# Changing an antibody Fv against a bacterial ABC transporter substrate-binding protein

The target is a bacterial ABC transporter substrate-binding protein: MALAMKHIHLCRTVALSCLLAASTTNAGEPTDLVKLTHQRSVELLRNPTLQSEDKERELNDRLRDIQFPVTDVDEMAKRVLATHWNRLTAARRKEFVDAFRGFLEGVNRIPSKHASTTLVLERETIQQDFAEVEGYFYFPMRRDARVIYKLHLVDGKWRIYDWSTWRIESVDNLRAQFNRVIANSSFEGLIKLLREKKELVDKRRAAGK

The starting Fv, numbered sequentially along each chain: VH: EVQLVESGGGLVQPKGSLKLSCAASGFDGGYVFGNWVRQAPGKGLEWVARIGISTIVAVTYYADSVKDRFTISRDDSQSMLYLQMNNLKTEDTAMYYCVREPSDYWGQGTSVTVSS VL: DIQMTQSPASLSASVGETVTITCRASGNIRGYLAWFQQKQGKSPQLLVYNADKLEDGVPSRFSGSGSGTQYSLKINSLQPEDFGSYYCQHDSSYSMTFGGGTKLEIK

A model of the two together, with the target as the first chain:
């Protein structure tokens, strides 16, 4: 199934770096949001009291608490469903967003060995309520991973709704897969599958793996 | 260090079938996208097929020249990538390379010759 | 669907010369472009990724540049081991697209 450890580690490194904590929103800079969130995440990953295996659940919970407040999960969900979103009632949209959020929490784990990653941000563009922040992750024994964060201004605060690493865009990748599930089964089948994926991850976390 | 090794090539008659395999050696055999790329003798590189990672379900893409004849698949428990080639034509004669992303590693290739 | 137009198709040059190979995309590819070298009988080897990032172990006489739809590979002070074929490559979410290639031959 889709939870291969090596693939998960690559995706989780990218996702964690995207989800760095919000600072103050005065004149909010998309670059500053990404930078500060990354700094807070790295500080947590380097905390020696959280390095043991029995602390992995606590570490991931704290990383989630840094990263998810700066993530526009509603906007991401809307873009992932694309034309399917337009056909949903508000209640069905909320049902999907809740399932999608649980799914994202499950797949965004970072192994502690990635605490040494360095994020270099090079360029920012802003057009009205949308921004892009471009840069690289430096991995000491791997190629520099080009990253692009896409942000949306919501209630006076910038929030991340998409990101790409090595040209692999999160929204596009998930949309292709979700469209395949909807075509082969149904929207209800997709919801069930997202919930099952979260339950499997939660069982592994409870078992200490 | 990851090394990719393709296998399963050979000589086959038109309308025949072959299945190509791509194995990884080393610690990091995982990949997000798996690709097959081919090169006919004396010609350039031609992309053939792609399969995405199955976070939920794997999605496949094909070049028009091979659509409906070739099937790409993956087995993530063994870090394998496959290409099933059916109804082969002489223009399918090429060296076939496995390419895995995001690391963009290329194998050394396996040769396919379609000749009557 | 992005198409890549690579030029020249072939090029003769002497050791010590500087050459430039170009690649034009049919639409904006945002620097998602790589350059590969292929020696006869061998698989392609990555030289440059993300338009201007040199792969580890590649000599500094190689350089990539460009943005938008226009990209170049420059080889300064050619060495005997630099002769072979060169390809540009763009990788989208759905497929790979290659330039037609440039055969670099010794004069």

All structures and binding outcomes here are computed predictions, not measurements.

## VH p.Phe33Arg; VL p.Gly31Ala, p.Glu55Asp, p.Asp91Leu

Together, these changes leave predicted affinity about the same. In CDR-H1, VH Phe33 rests against target Ile168, which arginine only grazes. VL Leu91 trades the aspartate's salt bridge to target Arg167 for a backbone hydrogen bond. VL Asp55 keeps the salt bridge to target Arg143, and VL Ala31, like glycine, hardly meets target Arg146. New packing by CDR-H2 may offset the lost contacts. The starting design remains the current lead.

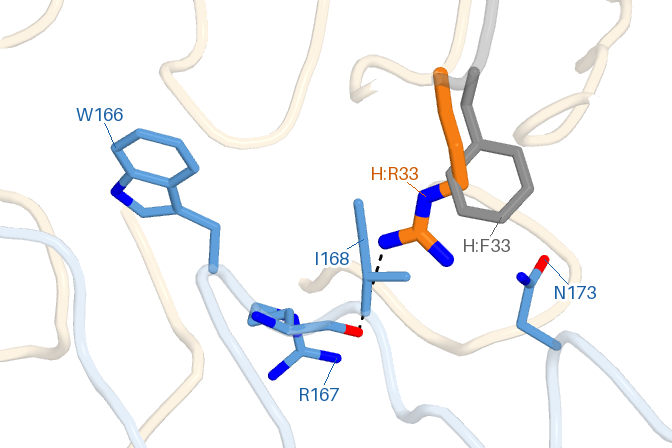
VH p.Phe33Arg beside target Trp166, Arg167 and Ile168, with the old side chain gray, the new one orange and target residues blue. Here and below, any dashes link polar atoms that lie close in one sampled model; some don't hold up in repeat predictions, and the text doesn't count them.

## VH p.Ser103Tyr, p.Asp104Phe

With these aromatic residues in CDR-H3, the variant is predicted to bind more tightly. VH Ser103 offers only a backbone hydrogen bond to target Arg143. Tyrosine keeps it, lies against target Arg142 and Trp166, and hydrogen-bonds to that Arg142. A ring with a polar tip suits such flat, nitrogen-bearing side chains. VH residue 104 only brushes target Arg143 before and after, though its contribution cannot be separated. Both changes enter the current lead.

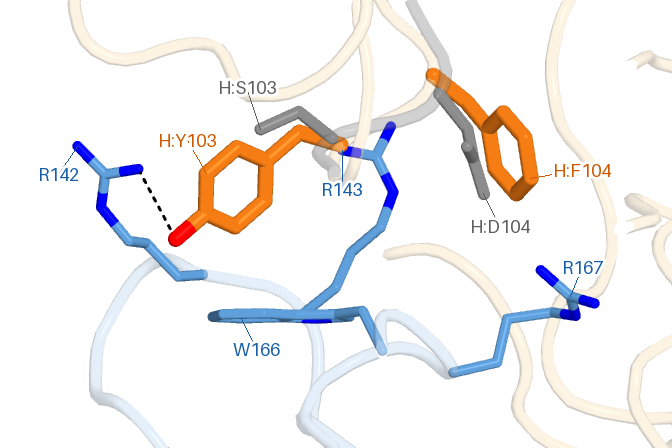
VH p.Ser103Tyr and p.Asp104Phe with target Arg142, Arg143, Trp166 and Arg167.

## VH p.Ser54Tyr; VL p.Gly31Trp, p.Tyr32Arg, p.Glu55Tyr

Computed binding goes down sharply with this set. The variant cannot be placed reliably on the target, so only the old contacts offer clues. VL Tyr32 lies against target Arg146 and Arg167, where another arginine could be repelled, and tyrosine cannot reproduce the salt bridge from VL Glu55 to target Arg143. Added bulk at VH 54 and VL 31 may also interfere.

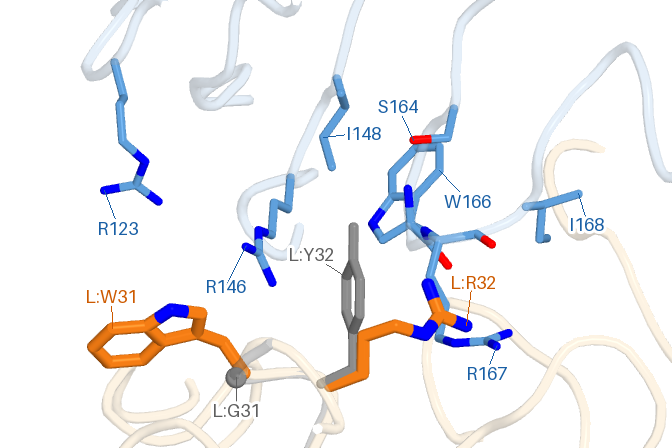
VL p.Tyr32Arg and p.Gly31Trp, overlaid on the earlier design's pose, near target Arg146, Ile148 and Arg167.

## VH p.Ile53Tyr, p.Thr55Ile; VL p.Tyr32Phe, p.Glu55Asp

This combination brings a predicted gain. In CDR-H2, VH Thr55 sits against target Phe103, Val107 and Leu174. Isoleucine gives up a side-chain hydrogen bond to target Gln177 but plausibly suits this oily patch better. VH Tyr53 preserves a backbone bond to the same glutamine.

VL Phe32 keeps the tyrosine's contacts and adds target Ile148, while VL Asp55 loses packing against target Arg143 but retains the salt bridge. No single change can claim the gain, and all are carried forward.

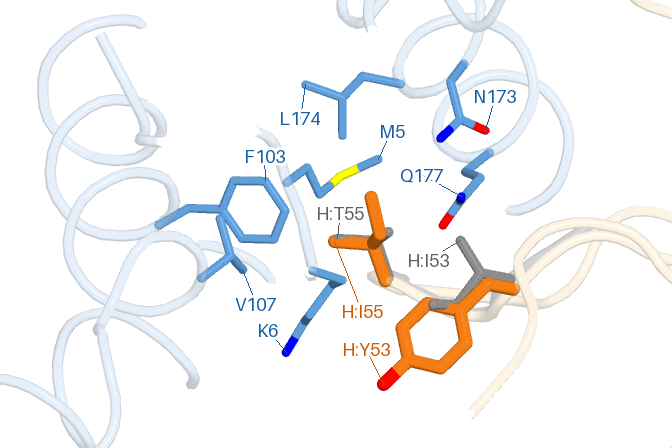
VH p.Thr55Ile and p.Ile53Tyr with target Phe103, Val107, Leu174 and Gln177.

## VH p.Val59Leu, p.Tyr103Gln

Predicted affinity is lower for this pair. VH Leu59 meets the same target residues as valine: Ala176, Gln177 and Arg180. VH Gln103 keeps its backbone bond but loses the ring's packing against target Arg143 and Trp166, and the Fv shifts. The missing ring is the likelier cause, although the leucine may contribute.

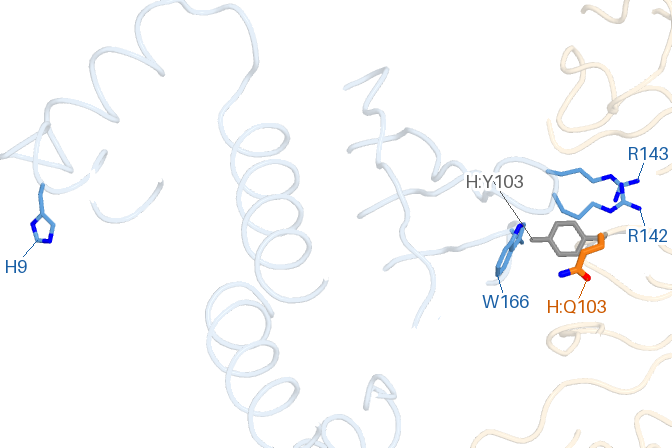
VH p.Tyr103Gln near target Arg142, Arg143 and Trp166.

## VL p.Arg30Asn

Asparagine at this CDR-L1 position causes a large predicted loss. The backbone hydrogen bond to target Arg146 survives, but the salt bridge to target Glu132 disappears. The Fv moves, and CDR-H3 loses polar contacts with target Arg167. Pairing with the glutamate apparently outweighs any repulsion between VL Arg30 and nearby target Arg146.

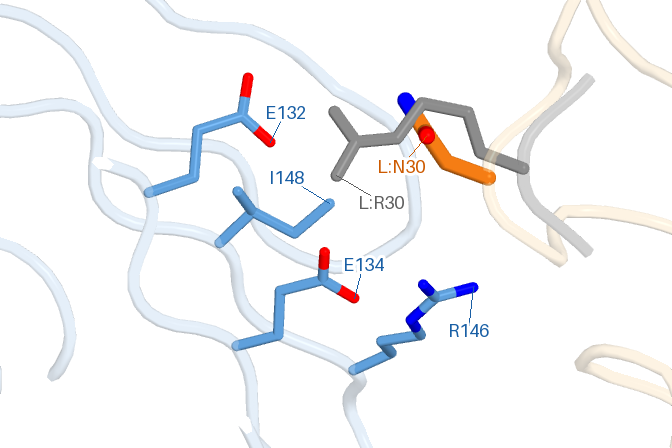
VL p.Arg30Asn with target Glu132, Glu134 and Arg146.

## VH p.Val57Pro, p.Pro102Arg

This variant is predicted to bind far more weakly, and its placement is too uncertain to read new contacts. In the current lead, VH Val57 makes a backbone hydrogen bond to target Gln177, which proline, lacking an amide hydrogen, could disrupt. VH Pro102 rests against target Trp166, and arginine there would bring positive charge near target Arg167. Either change could be responsible.

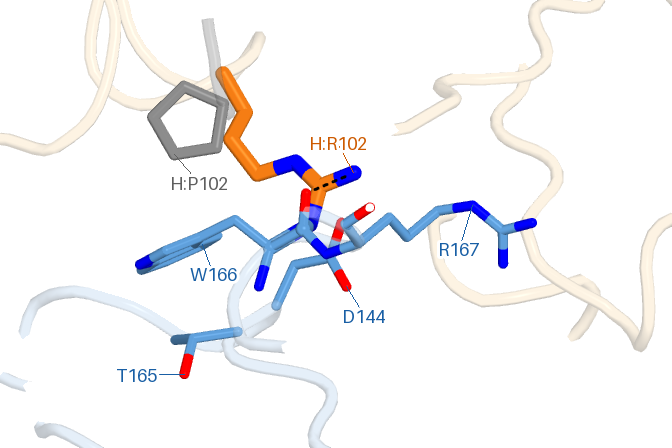
VH p.Pro102Arg near target Asp144, Trp166 and Arg167.

## VH p.Pro102Leu

With leucine at this CDR-H3 position, computed binding goes down. It still contacts target Trp166 and also reaches Ile168, but the backbone bond to target Arg167 is lost. As the pose shifts, neighbouring VH Tyr103 loses its packing. Proline's rigidity probably holds the loop in a shape that serves its neighbour too.

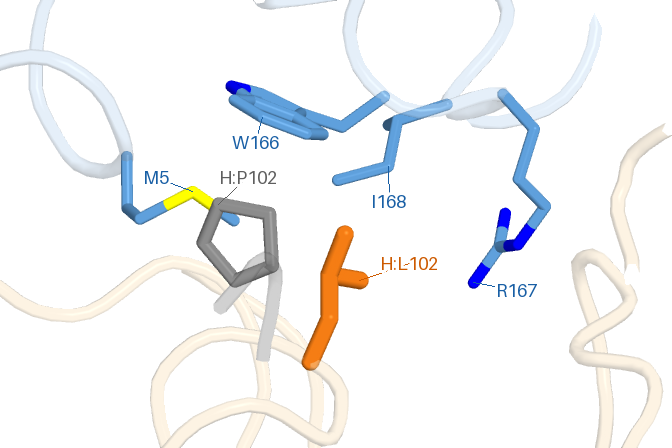
VH p.Pro102Leu beside target Trp166, Arg167 and Ile168.

## VH p.Phe104Asp; VL p.Gly31Ser, p.Tyr49Leu, p.Asn50Met

These changes make predicted affinity much lower. Framework residue VL Tyr49 lies against target Arg143 and hydrogen-bonds to the backbone of target Asp144. Leucine has no hydroxyl and instead meets target Trp166 in a shifted pose. VL Met50 loosens the contact with target Arg146, VH Asp104 loses the phenylalanine's contact with target Arg167, and VL Ser31 finds no lasting partner. The damage may well be shared.

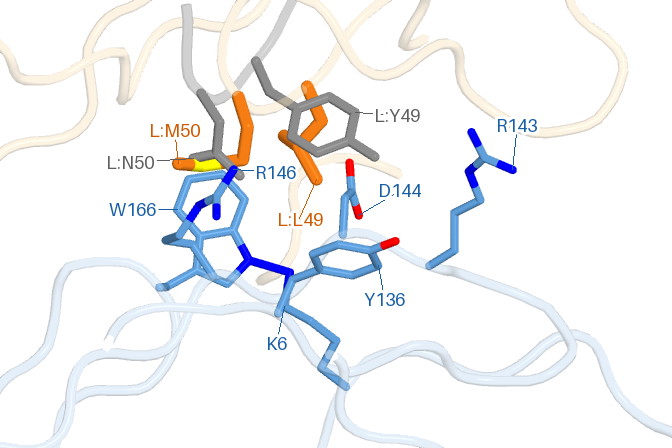
VL p.Tyr49Leu and p.Asn50Met with target Arg143, Asp144, Arg146 and Trp166.

## VH p.Ser54Pro

Computed binding goes up with proline at this CDR-H2 position. Like serine, it only skims target Gln177, so its own contacts do not explain the result. It may steady the loop between residues whose backbones bond to that glutamine. Elsewhere, VL Tyr49 gains packing against target Asp144. This variant becomes the current lead.

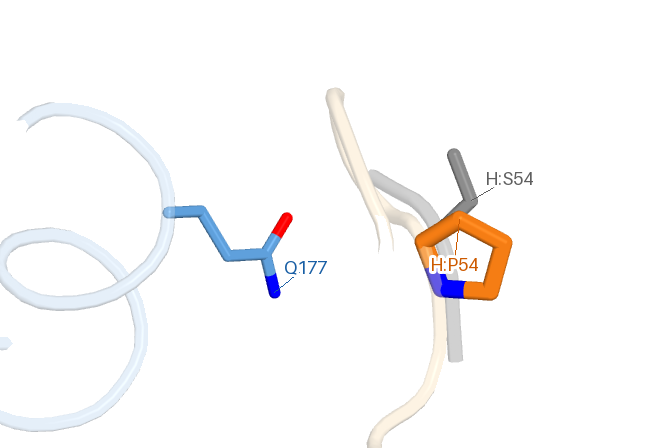
VH p.Ser54Pro beside target Gln177.

## VL p.Asp55Glu

Restoring glutamate in CDR-L2 leaves computed binding essentially unchanged. Both acids form a salt bridge with target Arg143. The longer one adds packing there, while contacts elsewhere lapse, including that of VH Val59 with target Arg180. Either length seems acceptable, and the current lead keeps aspartate.

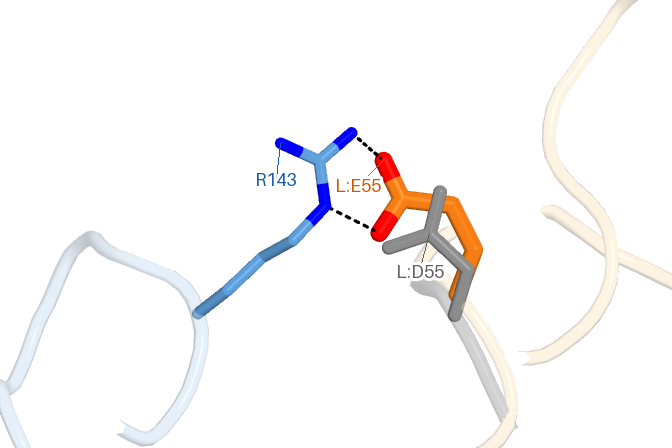
VL p.Asp55Glu beside target Arg143.

## VH p.Ile56Thr, p.Tyr103Gln, p.Tyr105Asp; VL p.Arg30Tyr

A large predicted loss follows from this set. VH Thr56 adds a hydrogen bond to target Gln177 but places a polar group by target Phe178 and Leu193. VH Gln103 loses the ring's packing, VH Asp105 loses the hydrogen bond to target Arg142, and VL Tyr30 loses the salt bridge to target Glu132. That last loss echoes VL p.Arg30Asn, though its share here is unknown.

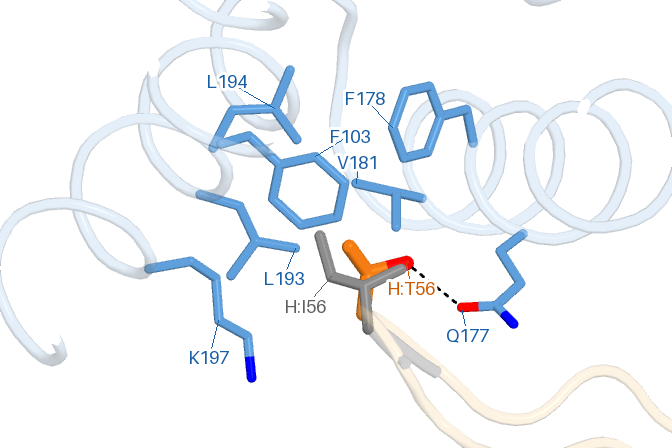
VH p.Ile56Thr among target Phe103, Gln177, Phe178 and Leu193.

## VH p.Tyr31Val, p.Val59Tyr

With this pair, the Fv is predicted to bind much more weakly. Neither residue at VH 31 makes lasting contact with the target. VH Val59 fits against target Ala176, Gln177 and Arg180, whereas tyrosine reaches only the alanine, and nearby CDR-H2 packing thins. The ring may be too large for this helix surface, although an indirect effect from CDR-H1 remains possible.

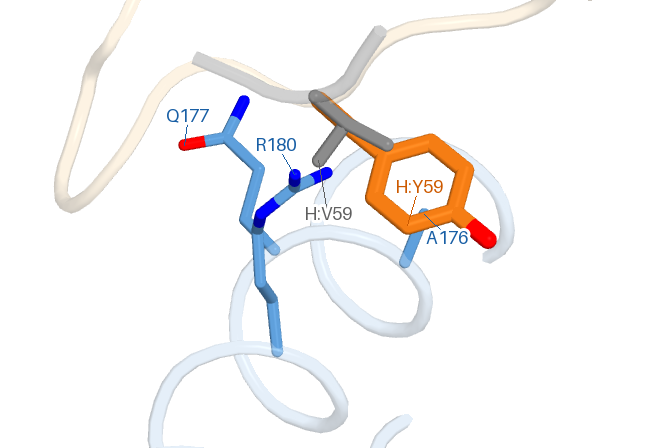
VH p.Val59Tyr with target Ala176, Gln177 and Arg180.

## VH p.Tyr53Pro

Proline here lowers predicted affinity. The backbone bond to target Gln177 persists, but the Fv shifts, parting VH Ile55 from target Val107 and VH Val32 from target Ile168. A proline directly before VH Pro54 may constrain CDR-H2 into a less suitable shape.

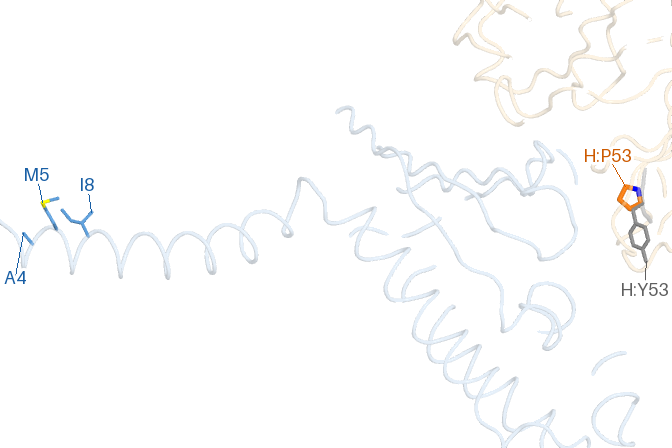
VH p.Tyr53Pro near target Ala4, Met5 and Ile8.

## VH p.Phe33Trp, p.Tyr105Ile; VL p.Arg30Tyr, p.Asp91Phe

The result of these changes is a predicted loss. VH Trp33 maintains contact with target Ile168, but VH Ile105 loses the hydrogen bond to target Arg142. In a shifted pose, VL Tyr30 exchanges the salt bridge to target Glu132 for packing against target Arg167, and VL Phe91 leaves that arginine for target Trp166. The new aromatic contacts seem not to repay what is lost.

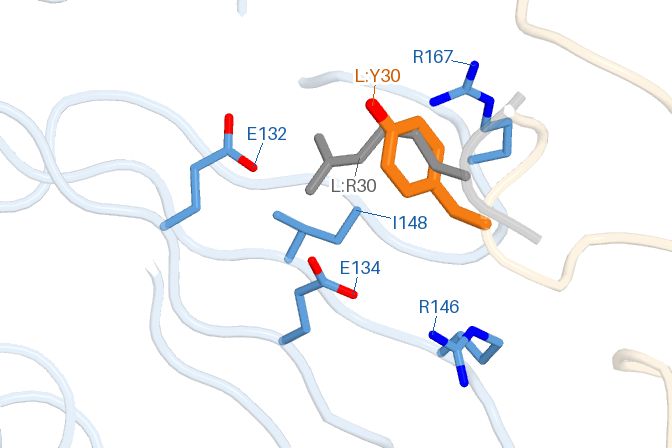
VL p.Arg30Tyr with target Glu132, Arg146 and Arg167.

## The final design

The best design overall is the lead reached with VH p.Ser54Pro. It also carries VH p.Ile53Tyr, p.Thr55Ile, p.Ser103Tyr and p.Asp104Phe, plus VL p.Tyr32Phe and p.Glu55Asp, and is predicted to bind far more tightly than the start.

Its sequence: VH: EVQLVESGGGLVQPKGSLKLSCAASGFDGGYVFGNWVRQAPGKGLEWVARIGYPIIVAVTYYADSVKDRFTISRDDSQSMLYLQMNNLKTEDTAMYYCVREPYFYWGQGTSVTVSS VL: DIQMTQSPASLSASVGETVTITCRASGNIRGFLAWFQQKQGKSPQLLVYNADKLDDGVPSRFSGSGSGTQYSLKINSLQPEDFGSYYCQHDSSYSMTFGGGTKLEIK

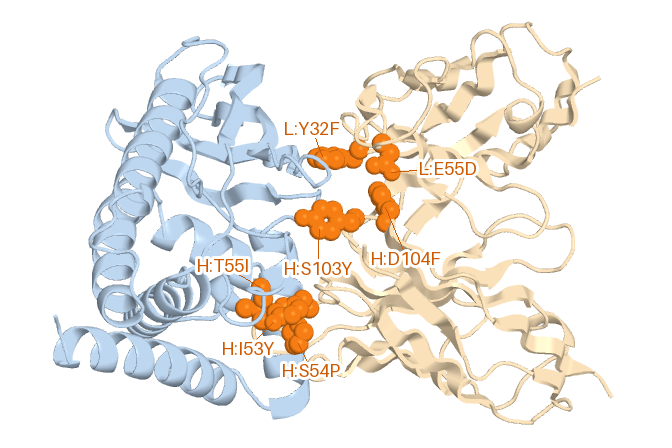
The final complex, with the target pale blue, the binder pale orange and side chains that differ from the start as orange spheres.

## What this target wants from a binder

Against the target's helices, the predictions favor a CDR-H2 that bonds to target Gln177 through its backbone and presents aliphatic side chains: isoleucine at VH 55 and 56, and valine at VH 57 and 59. Proline is favored at VH 54 but not at VH 53.

Against the target's arginine-rich loops and strand, they favor VH Pro102 and aromatic rings at VH 103, VL 32 and VL 49, though the evidence for the rings comes from combined changes. They also favor arginine at VL 30 facing target Glu132, and accept either acid at VL 55 facing target Arg143.

The clearest things to avoid are removing VL Arg30 and replacing VH Pro102. Glutamine at VH 103, a large ring at VH 59 and new arginines beside the target's own also accompany weaker predicted binding, but none is tested alone.